Researcher: The target is a putative TetR-family transcriptional regulator from Alphaproteobacteria: MPRKPSHTPESLADSALAQFWYGGYEATSMDTLVKKTGVSRHGIYTDYGSKRSLYLACFPRYHEHVVAPVLNPVFSSHDGLPAITAYFGRLIEMAEGIGLPGPGCFVANAATETAPHDPDVARKVSEHNTKLENAFTMALQREKKSQLPLAHRKALARIIAMFSAALWTSSRSTDNPETLRQHTAVFLDMLENRVK

The starting nanobody is: QVQLVESGGGVVQPGRSLRLSCAASGFTSEYDVDGWYRQAPGKQRELVAYIKRIDGSTRYADSVKGRFTISRDNSKNTMYLQMNSLKPEDTAVYYCARLILDRAFKTYWGQGTQVTVSS

Structure prediction before any mutation:
Amino acid sequence: MPRKPSHTPESLADSALAQFWYGGYEATSMDTLVKKTGVSRHGIYTDYGSKRSLYLACFPRYHEHVVAPVLNPVFSSHDGLPAITAYFGRLIEMAEGIGLPGPGCFVANAATETAPHDPDVARKVSEHNTKLENAFTMALQREKKSQLPLAHRKALARIIAMFSAALWTSSRSTDNPETLRQHTAVFLDMLENRVK
Amino acid sequence: QVQLVESGGGVVQPGRSLRLSCAASGFTSEYDVDGWYRQAPGKQRELVAYIKRIDGSTRYADSVKGRFTISRDNSKNTMYLQMNSLKPEDTAVYYCARLILDRAFKTYWGQGTQVTVSS
Repeated sequence: MPRKPSHTPESLADSALAQFWYGGYEATSMDTLVKKTGVSRHGIYTDYGSKRSLYLACFPRYHEHVVAPVLNPVFSSHDGLPAITAYFGRLIEMAEGIGLPGPGCFVANAATETAPHDPDVARKVSEHNTKLENAFTMALQREKKSQLPLAHRKALARIIAMFSAALWTSSRSTDNPETLRQHTAVFLDMLENRVK
Repeated sequence: QVQLVESGGGVVQPGRSLRLSCAASGFTSEYDVDGWYRQAPGKQRELVAYIKRIDGSTRYADSVKGRFTISRDNSKNTMYLQMNSLKPEDTAVYYCARLILDRAFKTYWGQGTQVTVSS
């Protein structure tokens, strides 16, 4: 049988994701991508057309490998606040598994570095945030004793999503997951008091 | 492909030492995170220690700090767990693992090696 191809478009995007996630978009050259992915400049161009298009292709790869495992159980849960607590538990475990200090959240990094100057990146960031907000809104709706109207639950869901991004960003500068757990515990206590 | 093979497990008395080895083959990356995990009967698998390739930094579970040391020999593509002052609570199956961030965030696991600490 012939040998398998040296890469697929997906395996190239997975390898490039690691480079962009750790090193950022601007600091990652095409020469770096060739070296680190093992795919020639021609192969990268053939598959994606540009560094920018390859970078954009990393967003669904990040979602599949990192975001979905942490977030999707919130959608499928029967629980309200406990599902949000469990979400943050999974987030911190993943951050610890990557190693602390770590690279943070790829999407949060992009929101700061590239989204202000690239509308397609801004759209990817917005889509990601909407998914988080929808999951947390659904979890808050399961709190049947709460009197909060839907508009307030949506506002809280946005705050939960913002805290999630901040926690990832904090993971870039701490070597101790207990710090992340302590901050999360305070946040969740405040959230519970607000939800009642 | 990445393959991990543990060795060095066994039965020892409390207070004694063991050294686990994990021989790896296949691709390596500066983003690799090598670790040891353990699973006692009826418990969830837990992190024991890890070492990051990029800067050599290490982290230990609180239960093993000061007693266990993780290290790596890059020339042999092998990592080690030196376990000193072993306690019955350390009894578990120990697994080595390698997280390869730039290969779809994939974790590769060894088959495990039994460590039993009993008098």

Modeller: Every structure and binding effect discussed here is a computed prediction, not a measurement.

Researcher: What does Ile54Tyr/Asp102Tyr do to the binder?

Modeller: Predicted affinity decreases. At the start, binder Ile54 in CDR2 rests against target Tyr22, and Asp102 in CDR3 against target Ala18. Two tyrosines may crowd this target helix, but the variant has no reliable pose to show it. The start remains the working design.

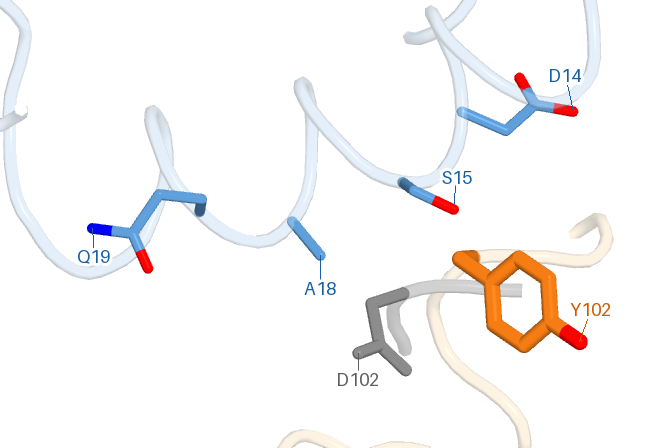
Asp102Tyr, with the old side chain gray, the new one orange, and target Asp14, Ser15, Ala18 and Gln19 blue. Each close-up shows one of several predicted models, with close polar atoms joined by dashes; only those that persist from model to model count as bonds in the text.

Researcher: And Leu99Gly, in CDR3?

Modeller: It is expected to reduce affinity. The leucine contacts target Ile98, and with glycine the binder's placement becomes uncertain. Removing the side chain probably costs hydrophobic contact and may loosen the loop.

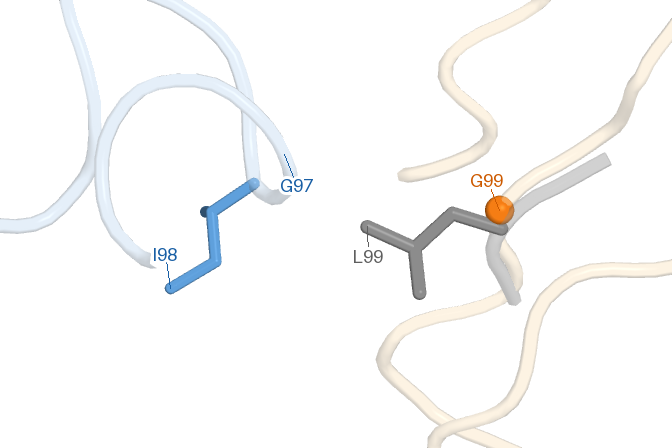
Leu99Gly beside target Gly97 and Ile98.

Researcher: How does Arg53Gly/Phe105Leu fare?

Modeller: Predicted affinity increases, and this becomes the working design. Binder position 53, in CDR2, has no lasting target contact either way. In CDR3, Phe105 lies against target Met94 and Ile98, whereas leucine keeps Ile98 and exchanges Met94 for Trp21 and Val66. Its branched shape may suit this hydrophobic patch, though either mutation could supply the gain.

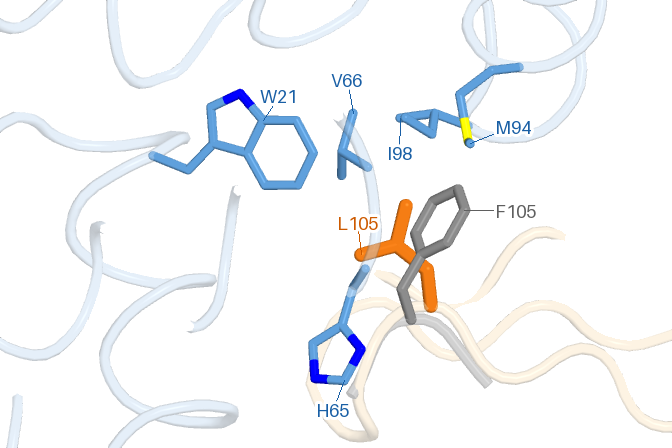
Phe105Leu among target Trp21, His65, Val66, Met94 and Ile98.

Researcher: What about Ile100Leu, in CDR3?

Modeller: It is expected to enhance affinity and is carried forward. Neither side chain steadily touches the target, and binder Asp102 loses its packing against target Ala18, so the contacts don't explain the gain.

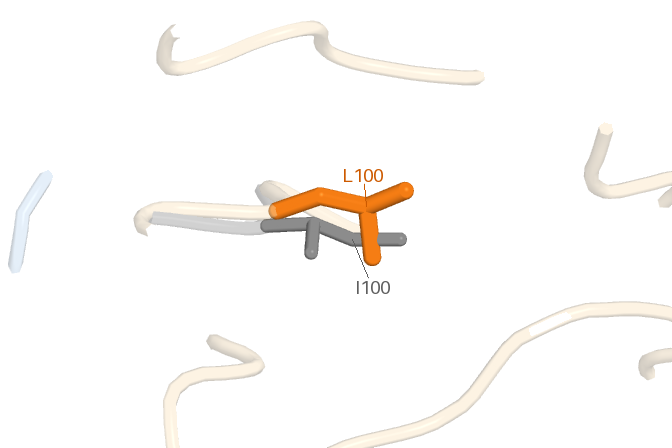
Ile100Leu, with no target residue near enough to draw.

Researcher: What happens with Tyr50His, in CDR2?

Modeller: Predicted affinity is about unchanged, so tyrosine stays. It lies on target Gly99 and hydrogen-bonds to the backbone of target Leu100, while histidine only grazes target Glu96 and Gly99. That hydrogen bond therefore seems dispensable, at least with another polar ring in place.

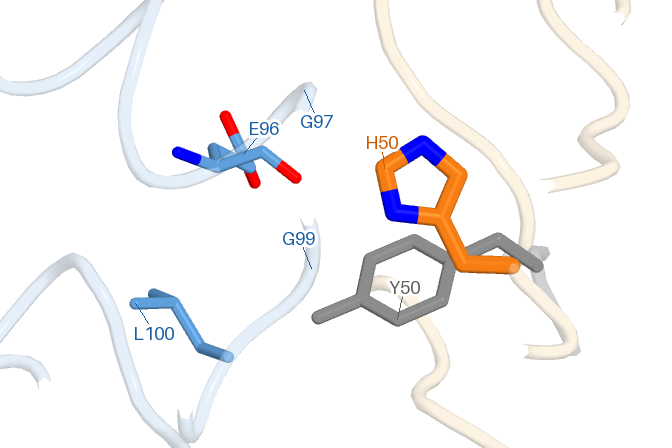
Tyr50His near target Glu96, Gly97, Gly99 and Leu100.

Researcher: And Leu101Trp, in CDR3?

Modeller: The variant is far less likely to bind, by the model. Binder Leu101 nestles among target Ala18, Trp21, Tyr22 and Ile98, hydrophobic surroundings that suit leucine. Tryptophan yields no dependable pose, perhaps because its bulk is hard to accommodate.

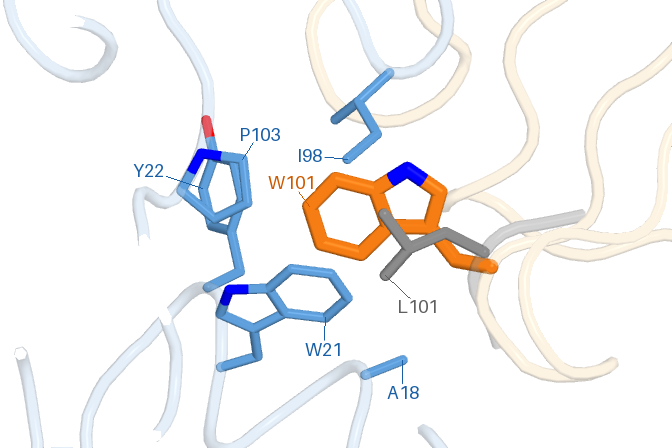
Leu101Trp with target Ala18, Trp21, Tyr22 and Ile98.

Researcher: What does Tyr50Leu/Ile54Trp give?

Modeller: A large decrease in predicted affinity. Binder Leu50 lacks tyrosine's hydrogen bond and merely brushes target Glu96, Gly97 and Gly99. Trp54 meets target Tyr22 as isoleucine does, while binder Arg59 loses its salt bridge to target Glu96. CDR2 appears less well seated, but the mutations' effects can't be separated.

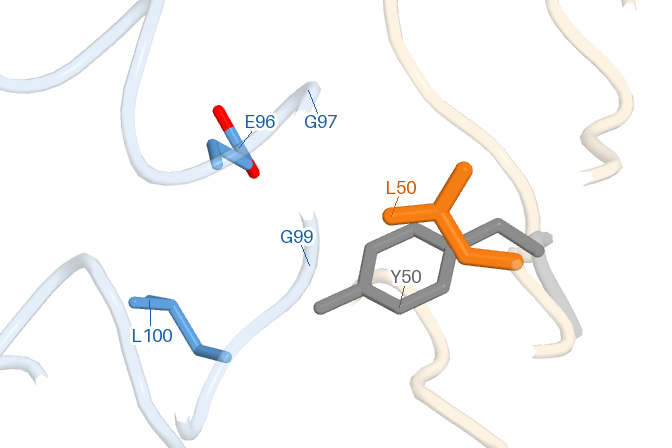
Tyr50Leu beside target Glu96, Gly97, Gly99 and Leu100.

Researcher: How about Asp102Pro/Ala104Asn, both in CDR3?

Modeller: The pair is expected to reduce affinity sharply. In the working design, Asp102 skims target Asp14, Ser15 and Ala18, and Ala104 sits against target His65. The variant can't be placed with confidence. Proline may restrict the loop's backbone, or asparagine may fit poorly.

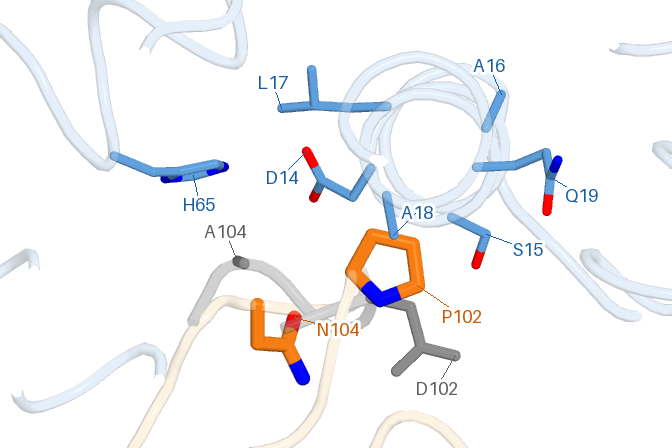
Asp102Pro/Ala104Asn laid onto the earlier design's pose, near target Asp14, Ser15, Ala18 and His65.

Researcher: And Tyr50Thr/Asp102Val?

Modeller: Predicted affinity decreases greatly. The mutations replace the ring lying on target Gly99 and the aspartate near target Ser15 with short, beta-branched side chains. No trustworthy pose emerges, so the cause stays open.

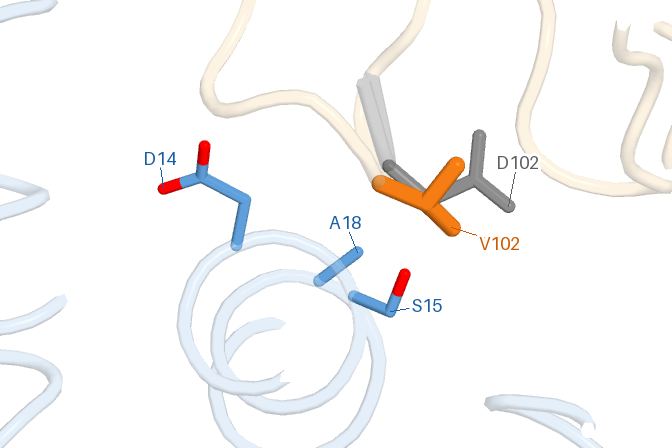
Asp102Val near target Asp14, Ser15 and Ala18.

Researcher: What comes of Asp32Ser/Ala104Gly?

Modeller: This variant is more likely to bind, by the model, and becomes the working design. Binder position 32, in CDR1, makes no consistent target contact before or after. Gly104 replaces alanine's packing against target His65 with a hydrogen bond from its own backbone. Binder Arg103 gains a hydrogen bond to target Ser15, while binder Leu101 loses contact with target Ala18. Glycine's flexibility may let CDR3 settle differently, although Ser32 could contribute indirectly.

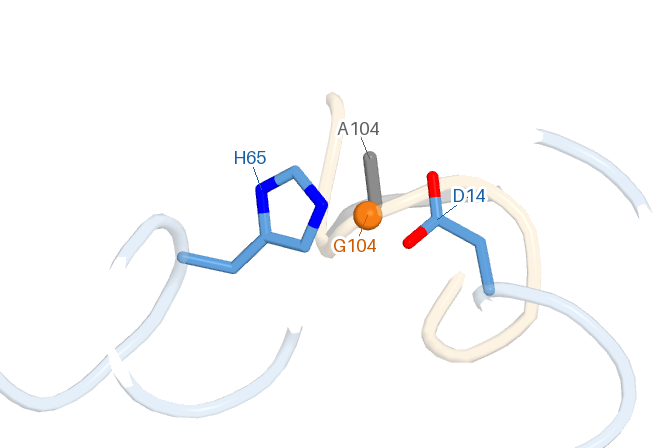
Ala104Gly beside target Asp14 and His65.

Researcher: How does Tyr50Phe/Asp102Ser compare with that?

Modeller: It is expected to reduce affinity. Binder Phe50 still covers target Gly99 but has no hydroxyl to bond with target Leu100. Ser102 keeps the backbone hydrogen bond that Asp102 now makes to target Ser15 and adds packing there. Binder Val33 gains contact with target Ile98, but binder Arg103 loses its bond to Ser15. The added packing apparently fails to offset the losses.

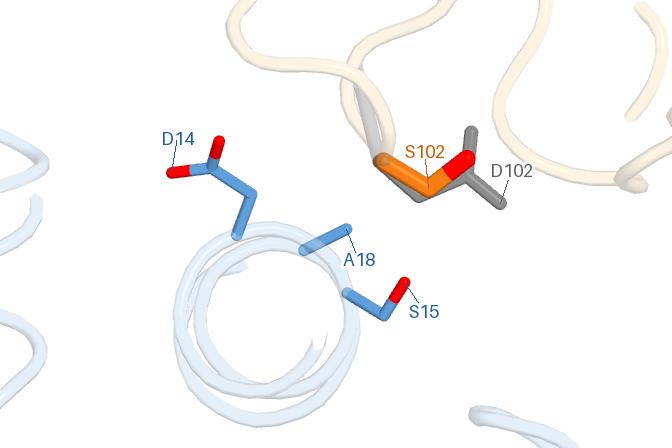
Asp102Ser with target Asp14, Ser15 and Ala18.

Researcher: What about Tyr31Ile, in CDR1?

Modeller: Predicted affinity decreases steeply. Isoleucine retains contact with target Ala18 and Tyr22 but loses the hydrogen bond to target Gln19. Binder Glu30, Leu101 and Arg103 also lose, respectively, packing against target Lys36, packing against target Ile98 and a hydrogen bond to target Ser15. The ring may help position the wider interface.

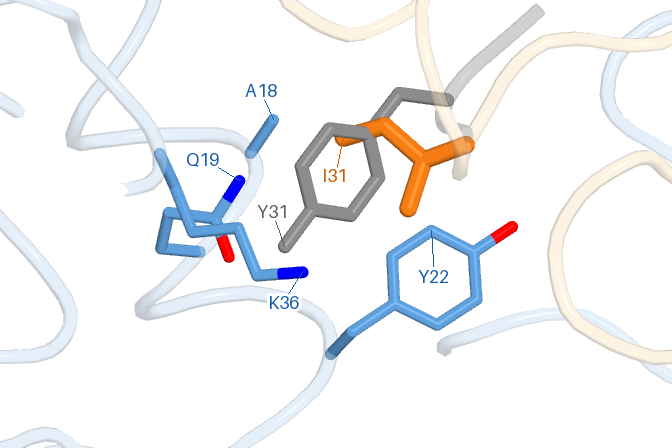
Tyr31Ile among target Ala18, Gln19, Tyr22 and Lys36.

Researcher: And Leu101Phe/Gly104Ser?

Modeller: By the model, binding is much less likely. The working design's Leu101 contacts target Trp21, Tyr22 and Ile98, and its Gly104 bonds to target His65. Both replacements add bulk that could disturb this fit, but the variant's pose is too uncertain to tell.

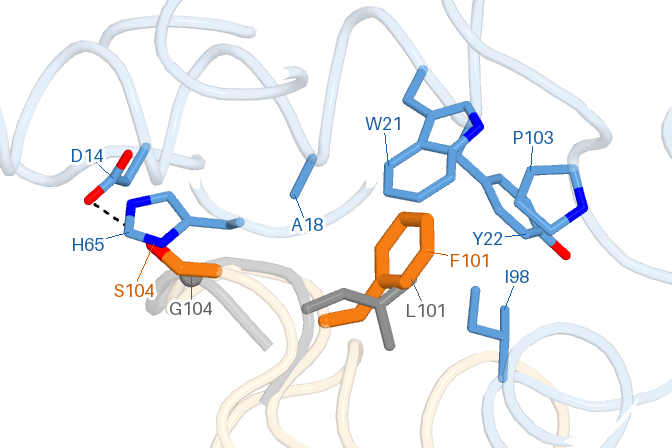
Leu101Phe/Gly104Ser with target Trp21, Tyr22, His65 and Ile98.

Researcher: What does Gly104Glu do?

Modeller: It is expected to reduce affinity greatly. Glutamate forms a salt bridge with target Arg61 and rests against target His65, but brings its negative charge close to target Asp14. Glycine's backbone bond to His65 disappears, as does binder Asp102's to target Ser15. Repulsion and lost hydrogen bonds plausibly outweigh the salt bridge.

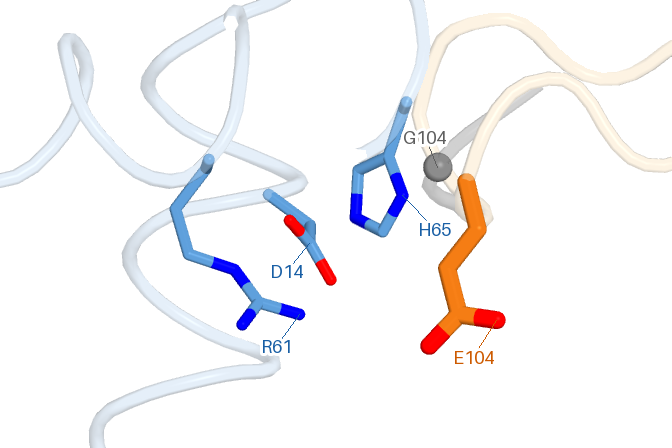
Gly104Glu near target Asp14, Arg61 and His65.

Researcher: How does Tyr31Phe fare?

Modeller: Predicted affinity stays about level, and the working design keeps tyrosine. Phenylalanine gives up the hydrogen bond to target Gln19 but lies against target Ala18, Gln19, Tyr22 and Lys36. Taken with the isoleucine result, this suggests that the aromatic ring matters more than the hydroxyl.

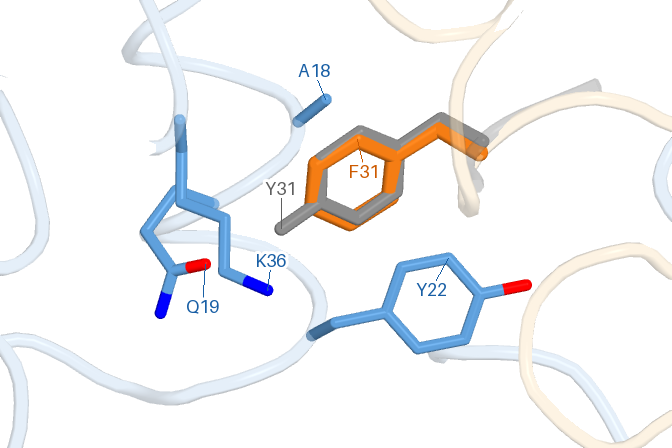
Tyr31Phe among target Ala18, Gln19, Tyr22 and Lys36.

Researcher: And Tyr31Asn/Arg59Lys?

Modeller: Predicted affinity decreases sharply. Binder Asn31 scarcely reaches target Gln19 and loses the ring's contacts with target Ala18 and Tyr22. In CDR2, Lys59 hydrogen-bonds to the backbone of target Asp175, which arginine only brushes, and binder Asp102 gains packing against target Ser15. The missing ring is a likely cause, though this pair doesn't isolate it.

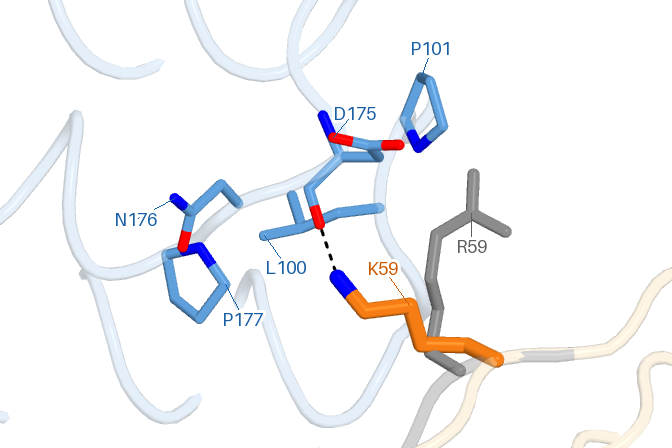
Arg59Lys near target Leu100, Pro101, Asp175, Asn176 and Pro177.

Researcher: What does Leu101Trp do in the current working design?

Modeller: It is expected to reduce affinity, though less severely than in the earlier background. Tryptophan keeps target Tyr22 and Ile98, reaches target Pro103 and hydrogen-bonds to Ile98's backbone, while binder Val33 also meets Ile98. However, leucine's contact with target Trp21 is lost. Fitting this patch seems to matter more than adding contacts around it.

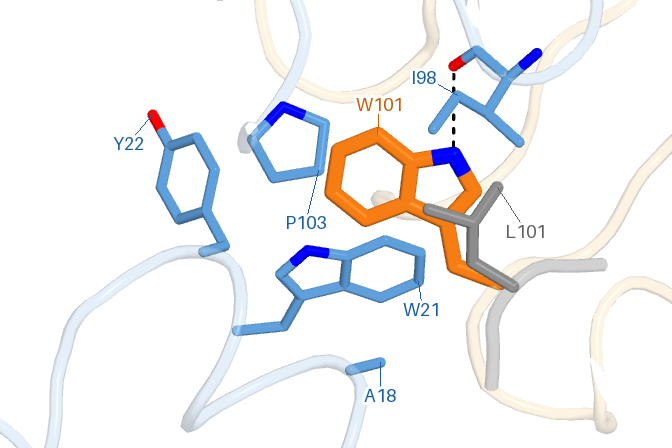
Leu101Trp with target Trp21, Tyr22, Ile98 and Pro103.

Researcher: What about Asp102Arg/Gly104Asp?

Modeller: The variant is far less likely to bind, by the model. Both replaced residues hydrogen-bond through their backbones, Asp102 to target Ser15 and Gly104 to target His65. The new aspartate might be repelled by target Asp14, or arginine might crowd the helix, but no reliable pose supports either explanation.

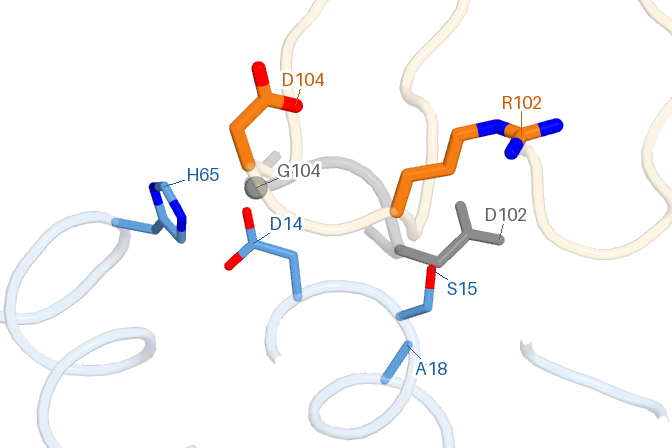
Asp102Arg/Gly104Asp laid onto the earlier design's pose, near target Asp14, Ser15, Ala18 and His65.

Researcher: Which design ranks best overall?

Modeller: The one carrying Asp32Ser/Arg53Gly/Ile100Leu/Ala104Gly/Phe105Leu. Its predicted affinity is far above the start's, and its interface is modelled with confidence.

Its sequence is: QVQLVESGGGVVQPGRSLRLSCAASGFTSEYSVDGWYRQAPGKQRELVAYIKGIDGSTRYADSVKGRFTISRDNSKNTMYLQMNSLKPEDTAVYYCARLLLDRGLKTYWGQGTQVTVSS

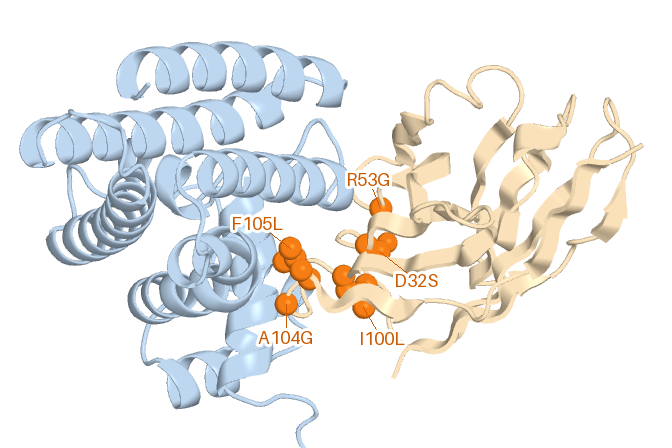
The whole final complex, with the target pale blue, the binder pale orange and side chains that differ from the start as orange spheres.

Researcher: What does this target want from a binder?

Modeller: The predictions favor medium-sized hydrophobic side chains in CDR3: Leu101 against target Trp21, Tyr22 and Ile98, and Leu105 against target Trp21, Val66 and Ile98. Between them, binder Asp102 and Arg103 hydrogen-bond to target Ser15, and Gly104 to target His65. Leu105 and Gly104 each arrive with a partner mutation, so their individual value is uncertain. Leucine is also preferred at binder positions 99 and 100.

Elsewhere, they favor an aromatic ring at binder position 31, against target Ala18 and Tyr22, and tyrosine or histidine at position 50, beside target Gly99. The modelled interface also pairs binder Glu30 with target Lys36 in a salt bridge, bonds binder Lys52 to the backbone of target Pro101, and sets binder Leu47 and Ile54 against target Glu96 and Tyr22, respectively.

On the binder, the predictions argue against removing the ring at 31, stripping the side chain from 99, placing a bulky aromatic at 101, or putting negative charge at 104, close to target Asp14.